Substitutions in an antibody Fv against an F420-dependent oxidoreductase

The starting design is an antibody Fv modelled against strands and neighbouring loops of a TIGR03668 family PPOX class F420-dependent oxidoreductase from Actinomycetota. All structures and binding changes here come from a computed prediction of each variant's interface, not from measurement.

Target: MGQSASVAELPPWARTLLERSRVARLGMVDDEGGPRVLPITYAMADGALVTAVDHKRKQTPPDRLARVRWLRARPRAALTVDRYEEDWTELGWVQAIGRVTILDAADAAGAIAALRSRYPQYRDRAPAGPVLLLEPDRVLWWRA

Starting design: VH: EVQLVESGGGLVQPGGSLRLSCAASGYTFSKSRIHWVRQAPGKGLEWVGYNLPSLGVINYNEKFKGRFTISSDKSKNTAYLQMNSLRAEDTAVYYCSRSGTGFYLDYWGQGTLVTVSS VL: DIQMTQSPSSLSASVGDRVTITCRASQAIYDKLAWYQQKPGKAPKLLIYSASNLHTGVPSRFSGSGSGTDFTLTISSLQPEDFATYYCQETFSDPFTFGQGTKVEIK

The predicted pose of the binder on its target:
Amino acid sequence: MGQSASVAELPPWARTLLERSRVARLGMVDDEGGPRVLPITYAMADGALVTAVDHKRKQTPPDRLARVRWLRARPRAALTVDRYEEDWTELGWVQAIGRVTILDAADAAGAIAALRSRYPQYRDRAPAGPVLLLEPDRVLWWRA
Amino acid sequence: EVQLVESGGGLVQPGGSLRLSCAASGYTFSKSRIHWVRQAPGKGLEWVGYNLPSLGVINYNEKFKGRFTISSDKSKNTAYLQMNSLRAEDTAVYYCSRSGTGFYLDYWGQGTLVTVSS
Amino acid sequence: DIQMTQSPSSLSASVGDRVTITCRASQAIYDKLAWYQQKPGKAPKLLIYSASNLHTGVPSRFSGSGSGTDFTLTISSLQPEDFATYYCQETFSDPFTFGQGTKVEIK
């Protein structure tokens, strides 16, 4: 079990897990002070973790629209990635905790570029909604 | 020896445009935020926005978005504030300032005066 | 947007007095508050960050306290060079708003 103030000090296995995972879990606090955890696509960019919200799509679930409101009110979140294996000696996870900045996609070119680099779906159609920029101030990791 | 130096202020007519510059030195330019903050004569401080060059991030106070454009040139260690459709109420001293991830403004330039008057 | 209300708008005090300036946020901002000093004709200067941390080079007579919505800047023994206007700023959520300022005059 380890921790640091930034992603820069991650051991190689933990950095690989964070850089290679395709989905993370983003935890935040809702309007009632309750926990919410949502699956996200994400990318690393210059020590930050970035994800995009497309609030302009009509079929977007209500909690996806609400996450922007929640993070404006309480701009702190936790991002977790993990590895599950049936051989439990191979388990591990990484969690990054920090401040979230909400940006229009047009104002976050580097974040959009990082997401397009990782996901072919974003190369075909760039995210139109806001970008969530998570800048960690606490990073935790564990492996069996 | 962080230094920030604003320039480009002056007198401009309503409806006009002006570009301010903030030349930065003494730190890694791309890794810190450069904020723009203004102060009308005899008034308080008002946050305009910032640029984080390493990520191509720009964050605006919605009040100014559309009329003002924030940018930077990493090769010149310089941030810019392009102000369009200027109004009398935009008359102010414009400062640039630096922050990290805590968003407190630890170094400030001396400011450049913009006067919008017919 | 978060509104920051400073109190008082101005005050007069003698050298050696203890001076207290308050700042109230319209919503909880935890400890995400900075204090600045501005002298006439000069740029603001950071005094306190994260509500209570003294910035490098700032005299120890300055201190900050508070969390949530109510914050205080204290000058324990006012000096002639402390004649200035003081601003709080929330560093919690954009737009990062400033209080309206408190002018401190030396008697």

Numbering is sequential along each chain. CDR-H2 makes backbone hydrogen bonds to target D107, A109 and G110, with VH L55 resting on target A45 and D46, and VH V57 on target L103 and A108. Salt bridges join VH K31 to target D46, VH R33 to target E135, and framework VH K65 to target D104 and D107. CDR-H3 and CDR-L3 meet at target R99.

1. L to E at VH position 55 and T to R at VH position 101 are predicted to impair binding severely. The leucine lay against target A45 and D46, and the CDR-H3 threonine against target E135. The variant cannot be placed reliably, so its contacts are unknown, though target D46 may repel the glutamate.

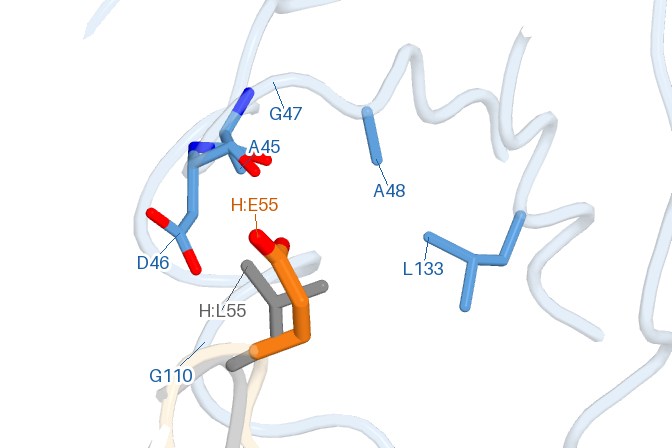
L to E at VH position 55, overlaid on the earlier pose near target A45, D46 and G110, with the old side chain gray, the new one orange and target residues blue. The close-ups each come from a single predicted structure, whose polar contacts are dashed; some don't hold up in repeat predictions, and the text doesn't count them.

2. With L to P at VH position 55 and F to Y at VH position 103, the predicted effect is strongly negative. Proline keeps the leucine's contacts, and the CDR-H3 tyrosine adds a hydrogen bond to target E135. However, VH K31 loses its packing against target D46, as does VH V57 against target A108. Proline's rigid ring may distort CDR-H2.

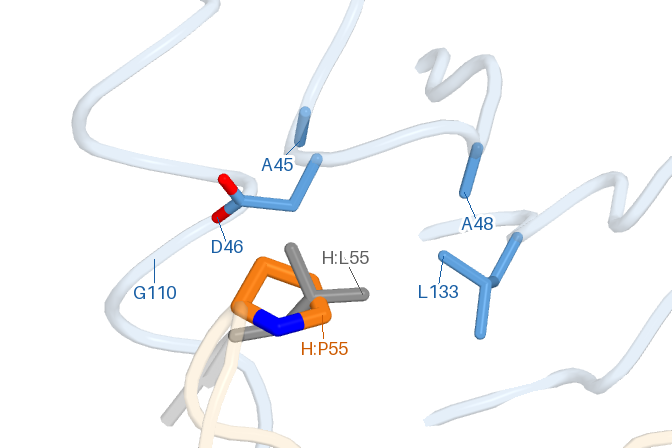
L to P at VH position 55, beside target A45, D46 and G110.

3. K to L at VH position 31 and V to W at VH position 57 are expected to hurt badly. No dependable pose emerges. Leucine cannot keep the CDR-H1 salt bridge to target D46, and tryptophan may be too large for valine's place against target L103 and A108.

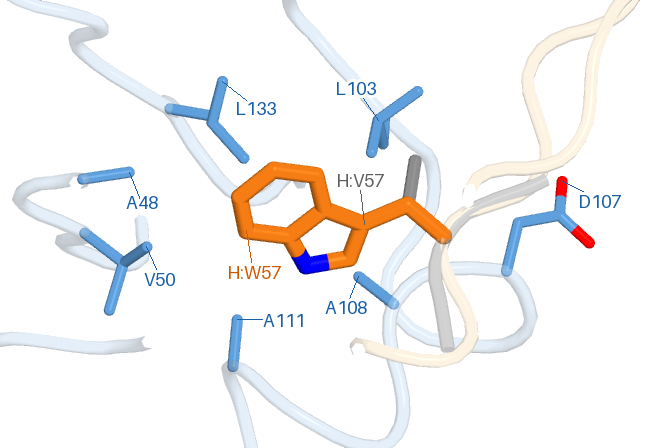
V to W at VH position 57, with target L103, A108 and L133.

4. After Y to H at VH position 50 and G to Q at VH position 102, the modelled interaction gets much weaker. The old residues only graze target T101 and R99, respectively, and the new ones make no lasting contact. CDR-H2 loses its hold on target A108 and A109, suggesting an indirect effect on loop shape.

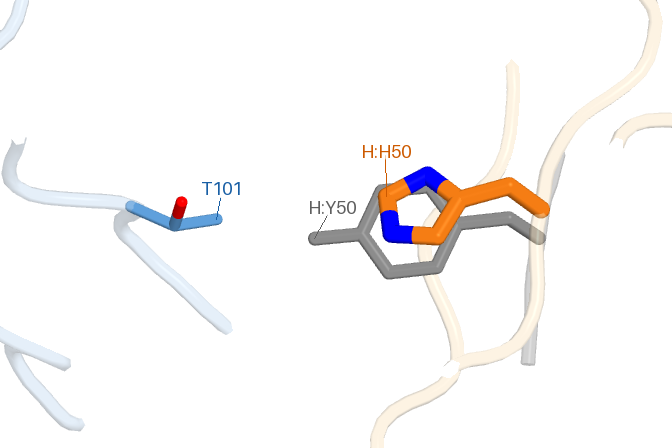
Y to H at VH position 50, near target T101.

5. F to Y at both VH position 103 and VL position 92 is predicted to improve binding. VH Y103 stays against target R99 and now also packs against and hydrogen-bonds to target E135, a natural partner for a hydroxyl. VL Y92 keeps phenylalanine's contact with target P75 and its backbone bond to target R99. The new bond plausibly contributes, and both substitutions enter the running best.

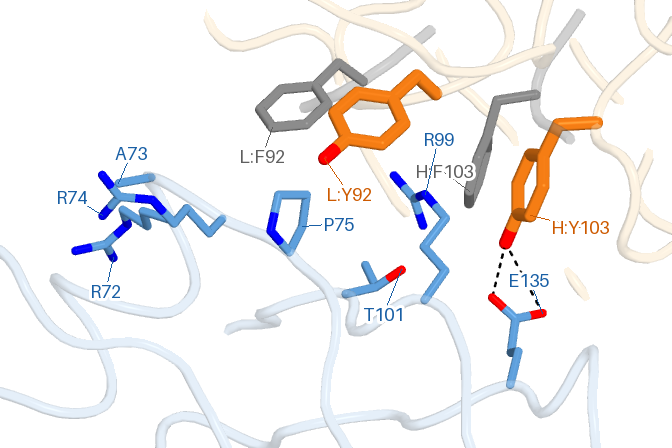
F to Y at VH position 103 and VL position 92, with target P75, R99 and E135.

6. This step, L to T at VH position 55 with V to H at VH position 57, is expected to reduce affinity sharply. More polar residues replace those covering target A45, D46 and L103. Lost hydrophobic packing is a possible cause, but the pose is too uncertain to show it.

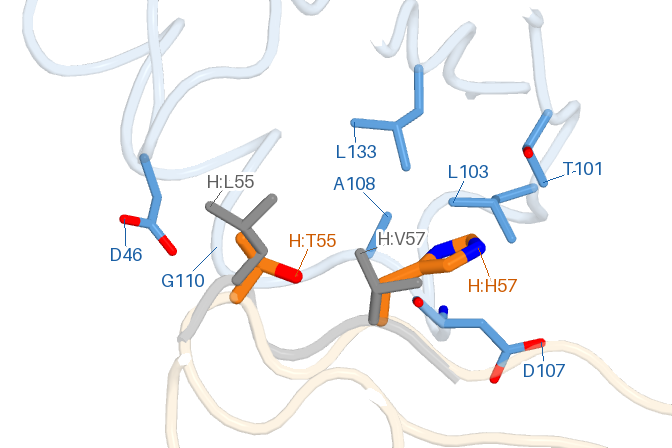
L to T at VH position 55 and V to H at VH position 57, overlaid on the earlier pose near target D46 and L103.

7. S to R at VH position 54 and V to S at VH position 57 have a large negative predicted effect. Arginine turns a hydrogen bond with target D46 into a salt bridge, but VH K31 loses its own, so the two may compete. VH S57 only brushes target L103, where valine packed.

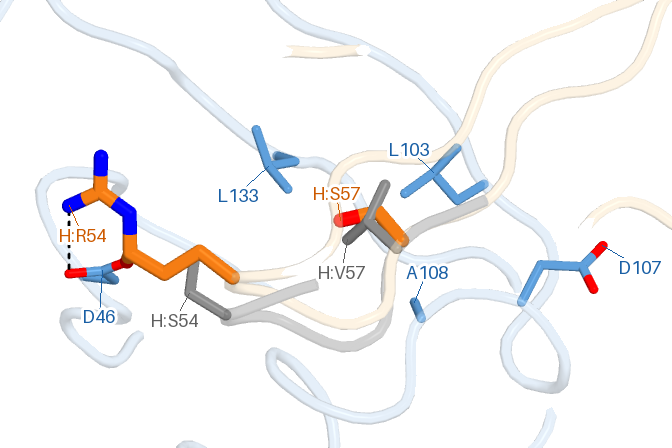
S to R at VH position 54 and V to S at VH position 57, with target D46 and L103.

8. G to E at VH position 56 and S to A at VL position 93 are expected to enhance affinity. Since step 5, the glycine only skims the target. Glutamate restores the backbone bond to target A109 and packs against it, perhaps steadying CDR-H2. VL position 93 remains in light contact with target P75 and R99. Both substitutions carry forward.

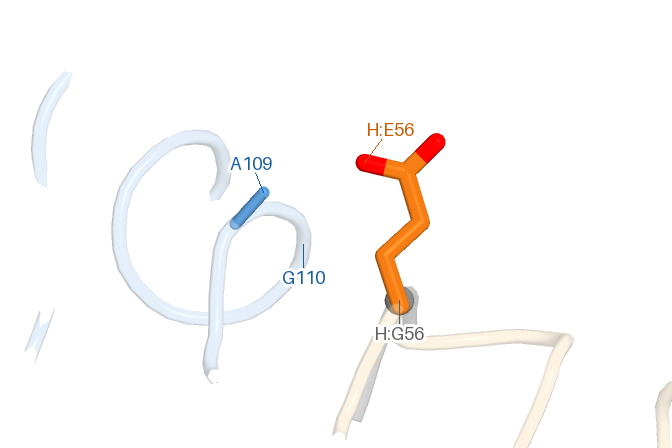
G to E at VH position 56, beside target A109 and G110.

9. Y to G at VH position 50 and N to Q at VH position 59 leave predicted binding about the same. The tyrosine's faint contact with target T101 disappears, while VH position 59 shifts from target L103 to T101, possibly compensating. The running best is unchanged.

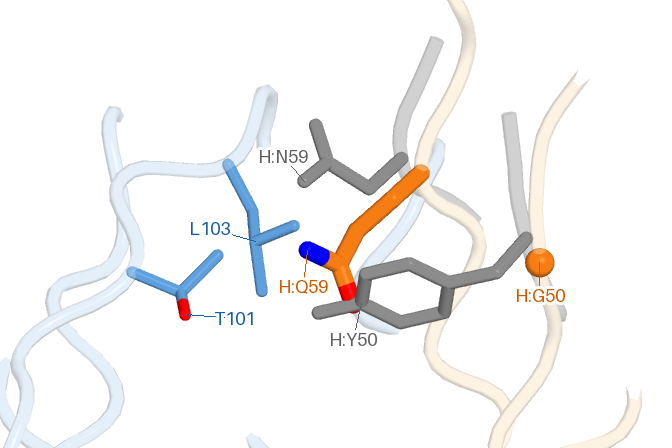
Y to G at VH position 50 and N to Q at VH position 59, with target T101 and L103.

10. With N to Y at VH position 59 and Q to F at VL position 27, the modelled interaction gets far weaker. Tyrosine reaches target T101 as well as L103, but VH E56 loses its backbone bond to target A109, so the ring may displace CDR-H2. Either residue at VL position 27 merely grazes target A73.

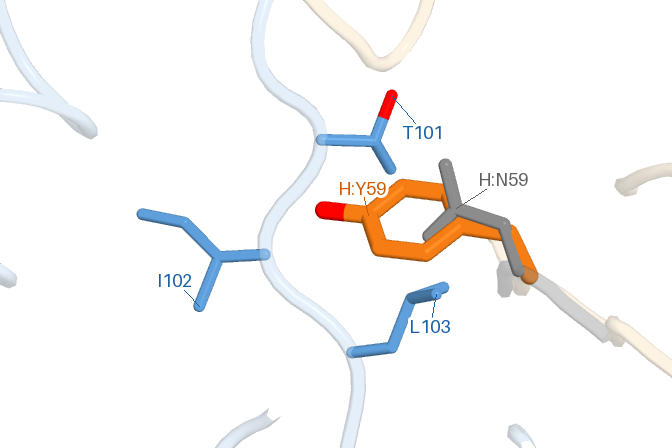
N to Y at VH position 59, near target T101, I102 and L103.

11. L to F at VH position 105 and F to L at VL position 96 are expected to help. Neither residue at VH position 105 holds the target, and VL L96 touches target R99 less than phenylalanine did. The gains lie elsewhere: VL Y30 and Y92 pack against target R76, and VL K32 forms a salt bridge with target D137. Repacking between CDR-H3 and CDR-L3 may seat VL better. This variant becomes the running best.

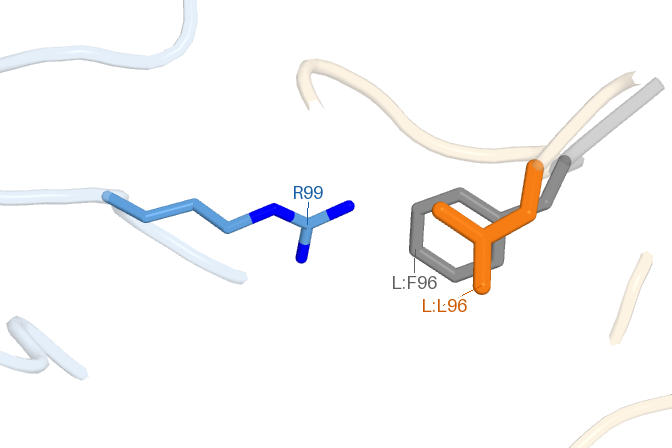
F to L at VL position 96, beside target R99.

12. K to I at VH position 31 and L to F at VH position 55 are predicted to impair binding greatly. Isoleucine gives up the salt bridge to target D46. Phenylalanine also leaves D46 and reaches target V50, A111 and L133, while VH V57 and I58 lose packing against target A108 and D107. The added hydrophobic contact apparently cannot offset these losses.

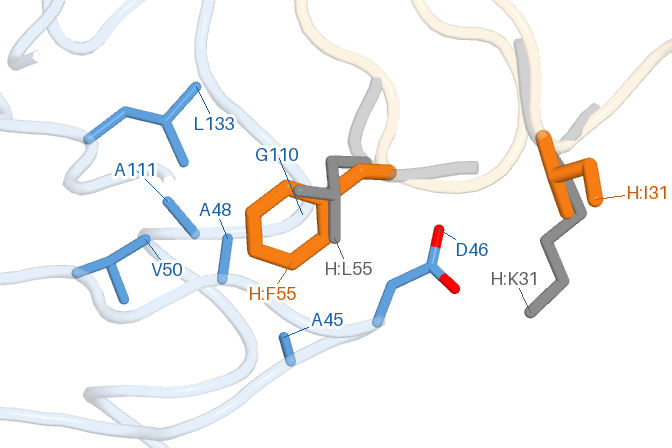
K to I at VH position 31 and L to F at VH position 55, with target A45, D46, V50 and L133.

13. For K to R at VH position 31 and Y to D at VL position 30, the predicted effect is roughly neutral. Arginine preserves the salt bridge to target D46, suggesting that either positive residue serves. VL positions 30 and 92 lose their packing against target R76 without evident net cost. Neither substitution is kept.

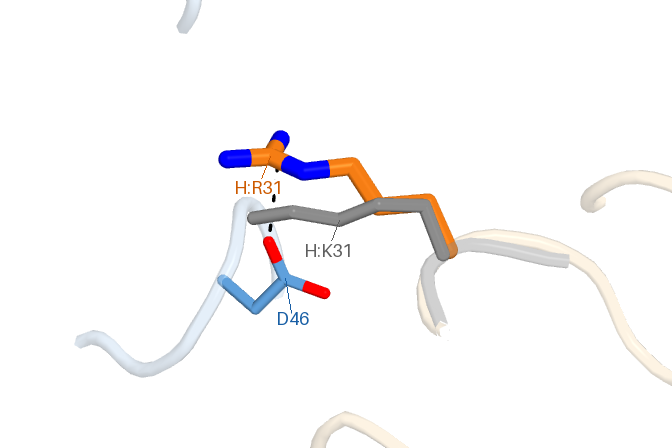
K to R at VH position 31, beside target D46.

14. R to H at VH position 33 and L to N at VL position 96 make little difference to expected affinity. Histidine trades the salt bridge with target E135 for a hydrogen bond. Asparagine gains a hydrogen bond to target R99, while VL Y92 loses its own. These exchanges may cancel, and the running best stands.

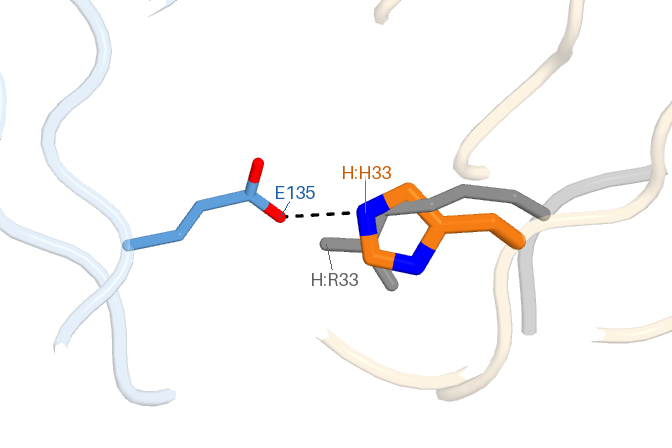
R to H at VH position 33, beside target E135.

15. Y to F at VH position 103 and D to S at VL position 94 are expected to hurt. Phenylalanine keeps the packing but lacks the hydroxyl that bonds to target E135, and serine forfeits a salt bridge with target R99. Either loss could be responsible, and new VH contacts with target D46, L133 and P136 do not appear to compensate.

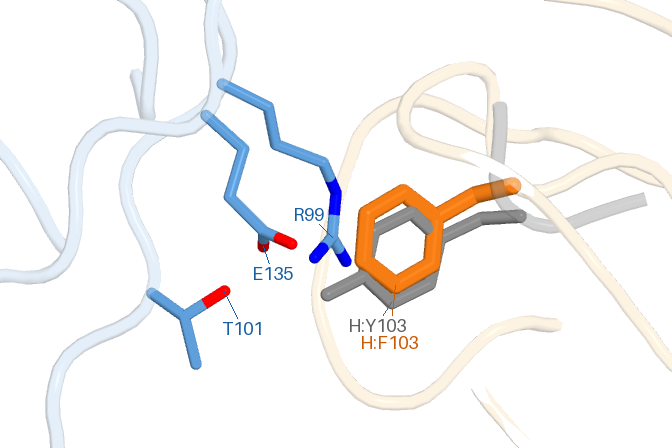
Y to F at VH position 103, with target R99, T101 and E135.

16. After E to L at VH position 56 and A to F at VL position 93, the modelled interaction holds about level. Leucine retains the packing and backbone bond with target A109, suggesting that glutamate's charge is dispensable. VL F93 stays against target P75 and adds a backbone bond to target R99, but VL D94 loses its salt bridge there. The pair is not adopted.

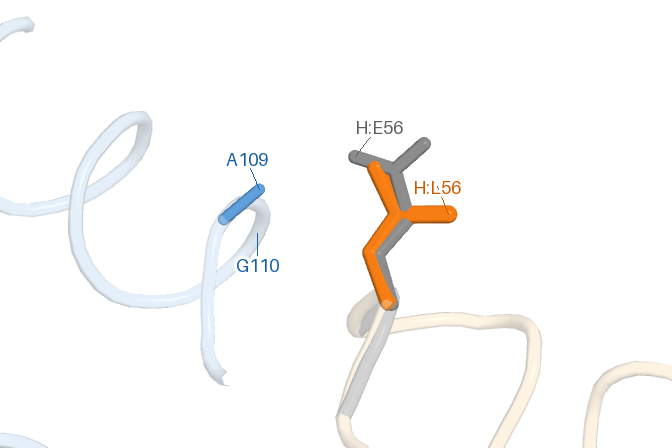
E to L at VH position 56, beside target A109 and G110.

The overall best is the design from step 11, which has a confidently modelled interface and is predicted to bind far better than the start. It carries VH E56, Y103 and F105, and VL Y92, A93 and L96.

Final design: VH: EVQLVESGGGLVQPGGSLRLSCAASGYTFSKSRIHWVRQAPGKGLEWVGYNLPSLEVINYNEKFKGRFTISSDKSKNTAYLQMNSLRAEDTAVYYCSRSGTGYYFDYWGQGTLVTVSS VL: DIQMTQSPSSLSASVGDRVTITCRASQAIYDKLAWYQQKPGKAPKLLIYSASNLHTGVPSRFSGSGSGTDFTLTISSLQPEDFATYYCQETYADPLTFGQGTKVEIK

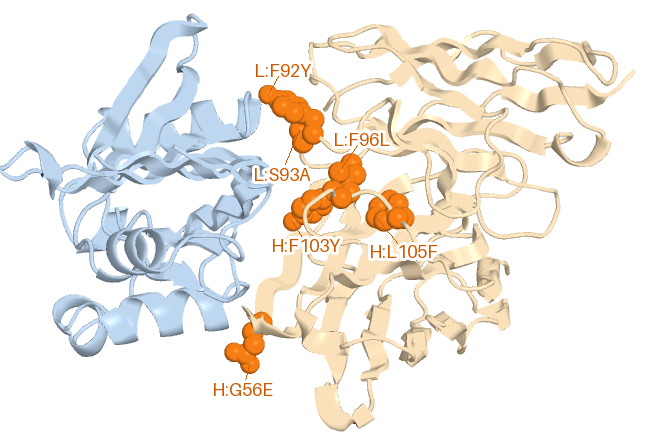
The final complex, with the target pale blue, the binder pale orange and side chains that differ from the start as orange spheres.

Because the substitutions come in pairs, preferences at single positions are inferences. The predictions favor a CDR-H2 whose backbone lies along target D107 to G110, with medium-sized aliphatic residues at VH L55 and V57 and a side chain at VH position 56, charged or not, against target A109. They also favor a positive residue at VH position 31 for target D46, and VH Y103 plus a hydrogen-bond donor at VH position 33 for target E135. In VL, the favored arrangement has an aromatic residue at position 92 against target P75, an acid at position 94 facing target R99, and L96 paired with VH F105. The changes to avoid are those found in the weakest predicted variants: polar or aromatic residues at VH positions 55 and 57, proline at VH position 55, hydrophobic replacements for VH K31, and a large ring at VH position 59.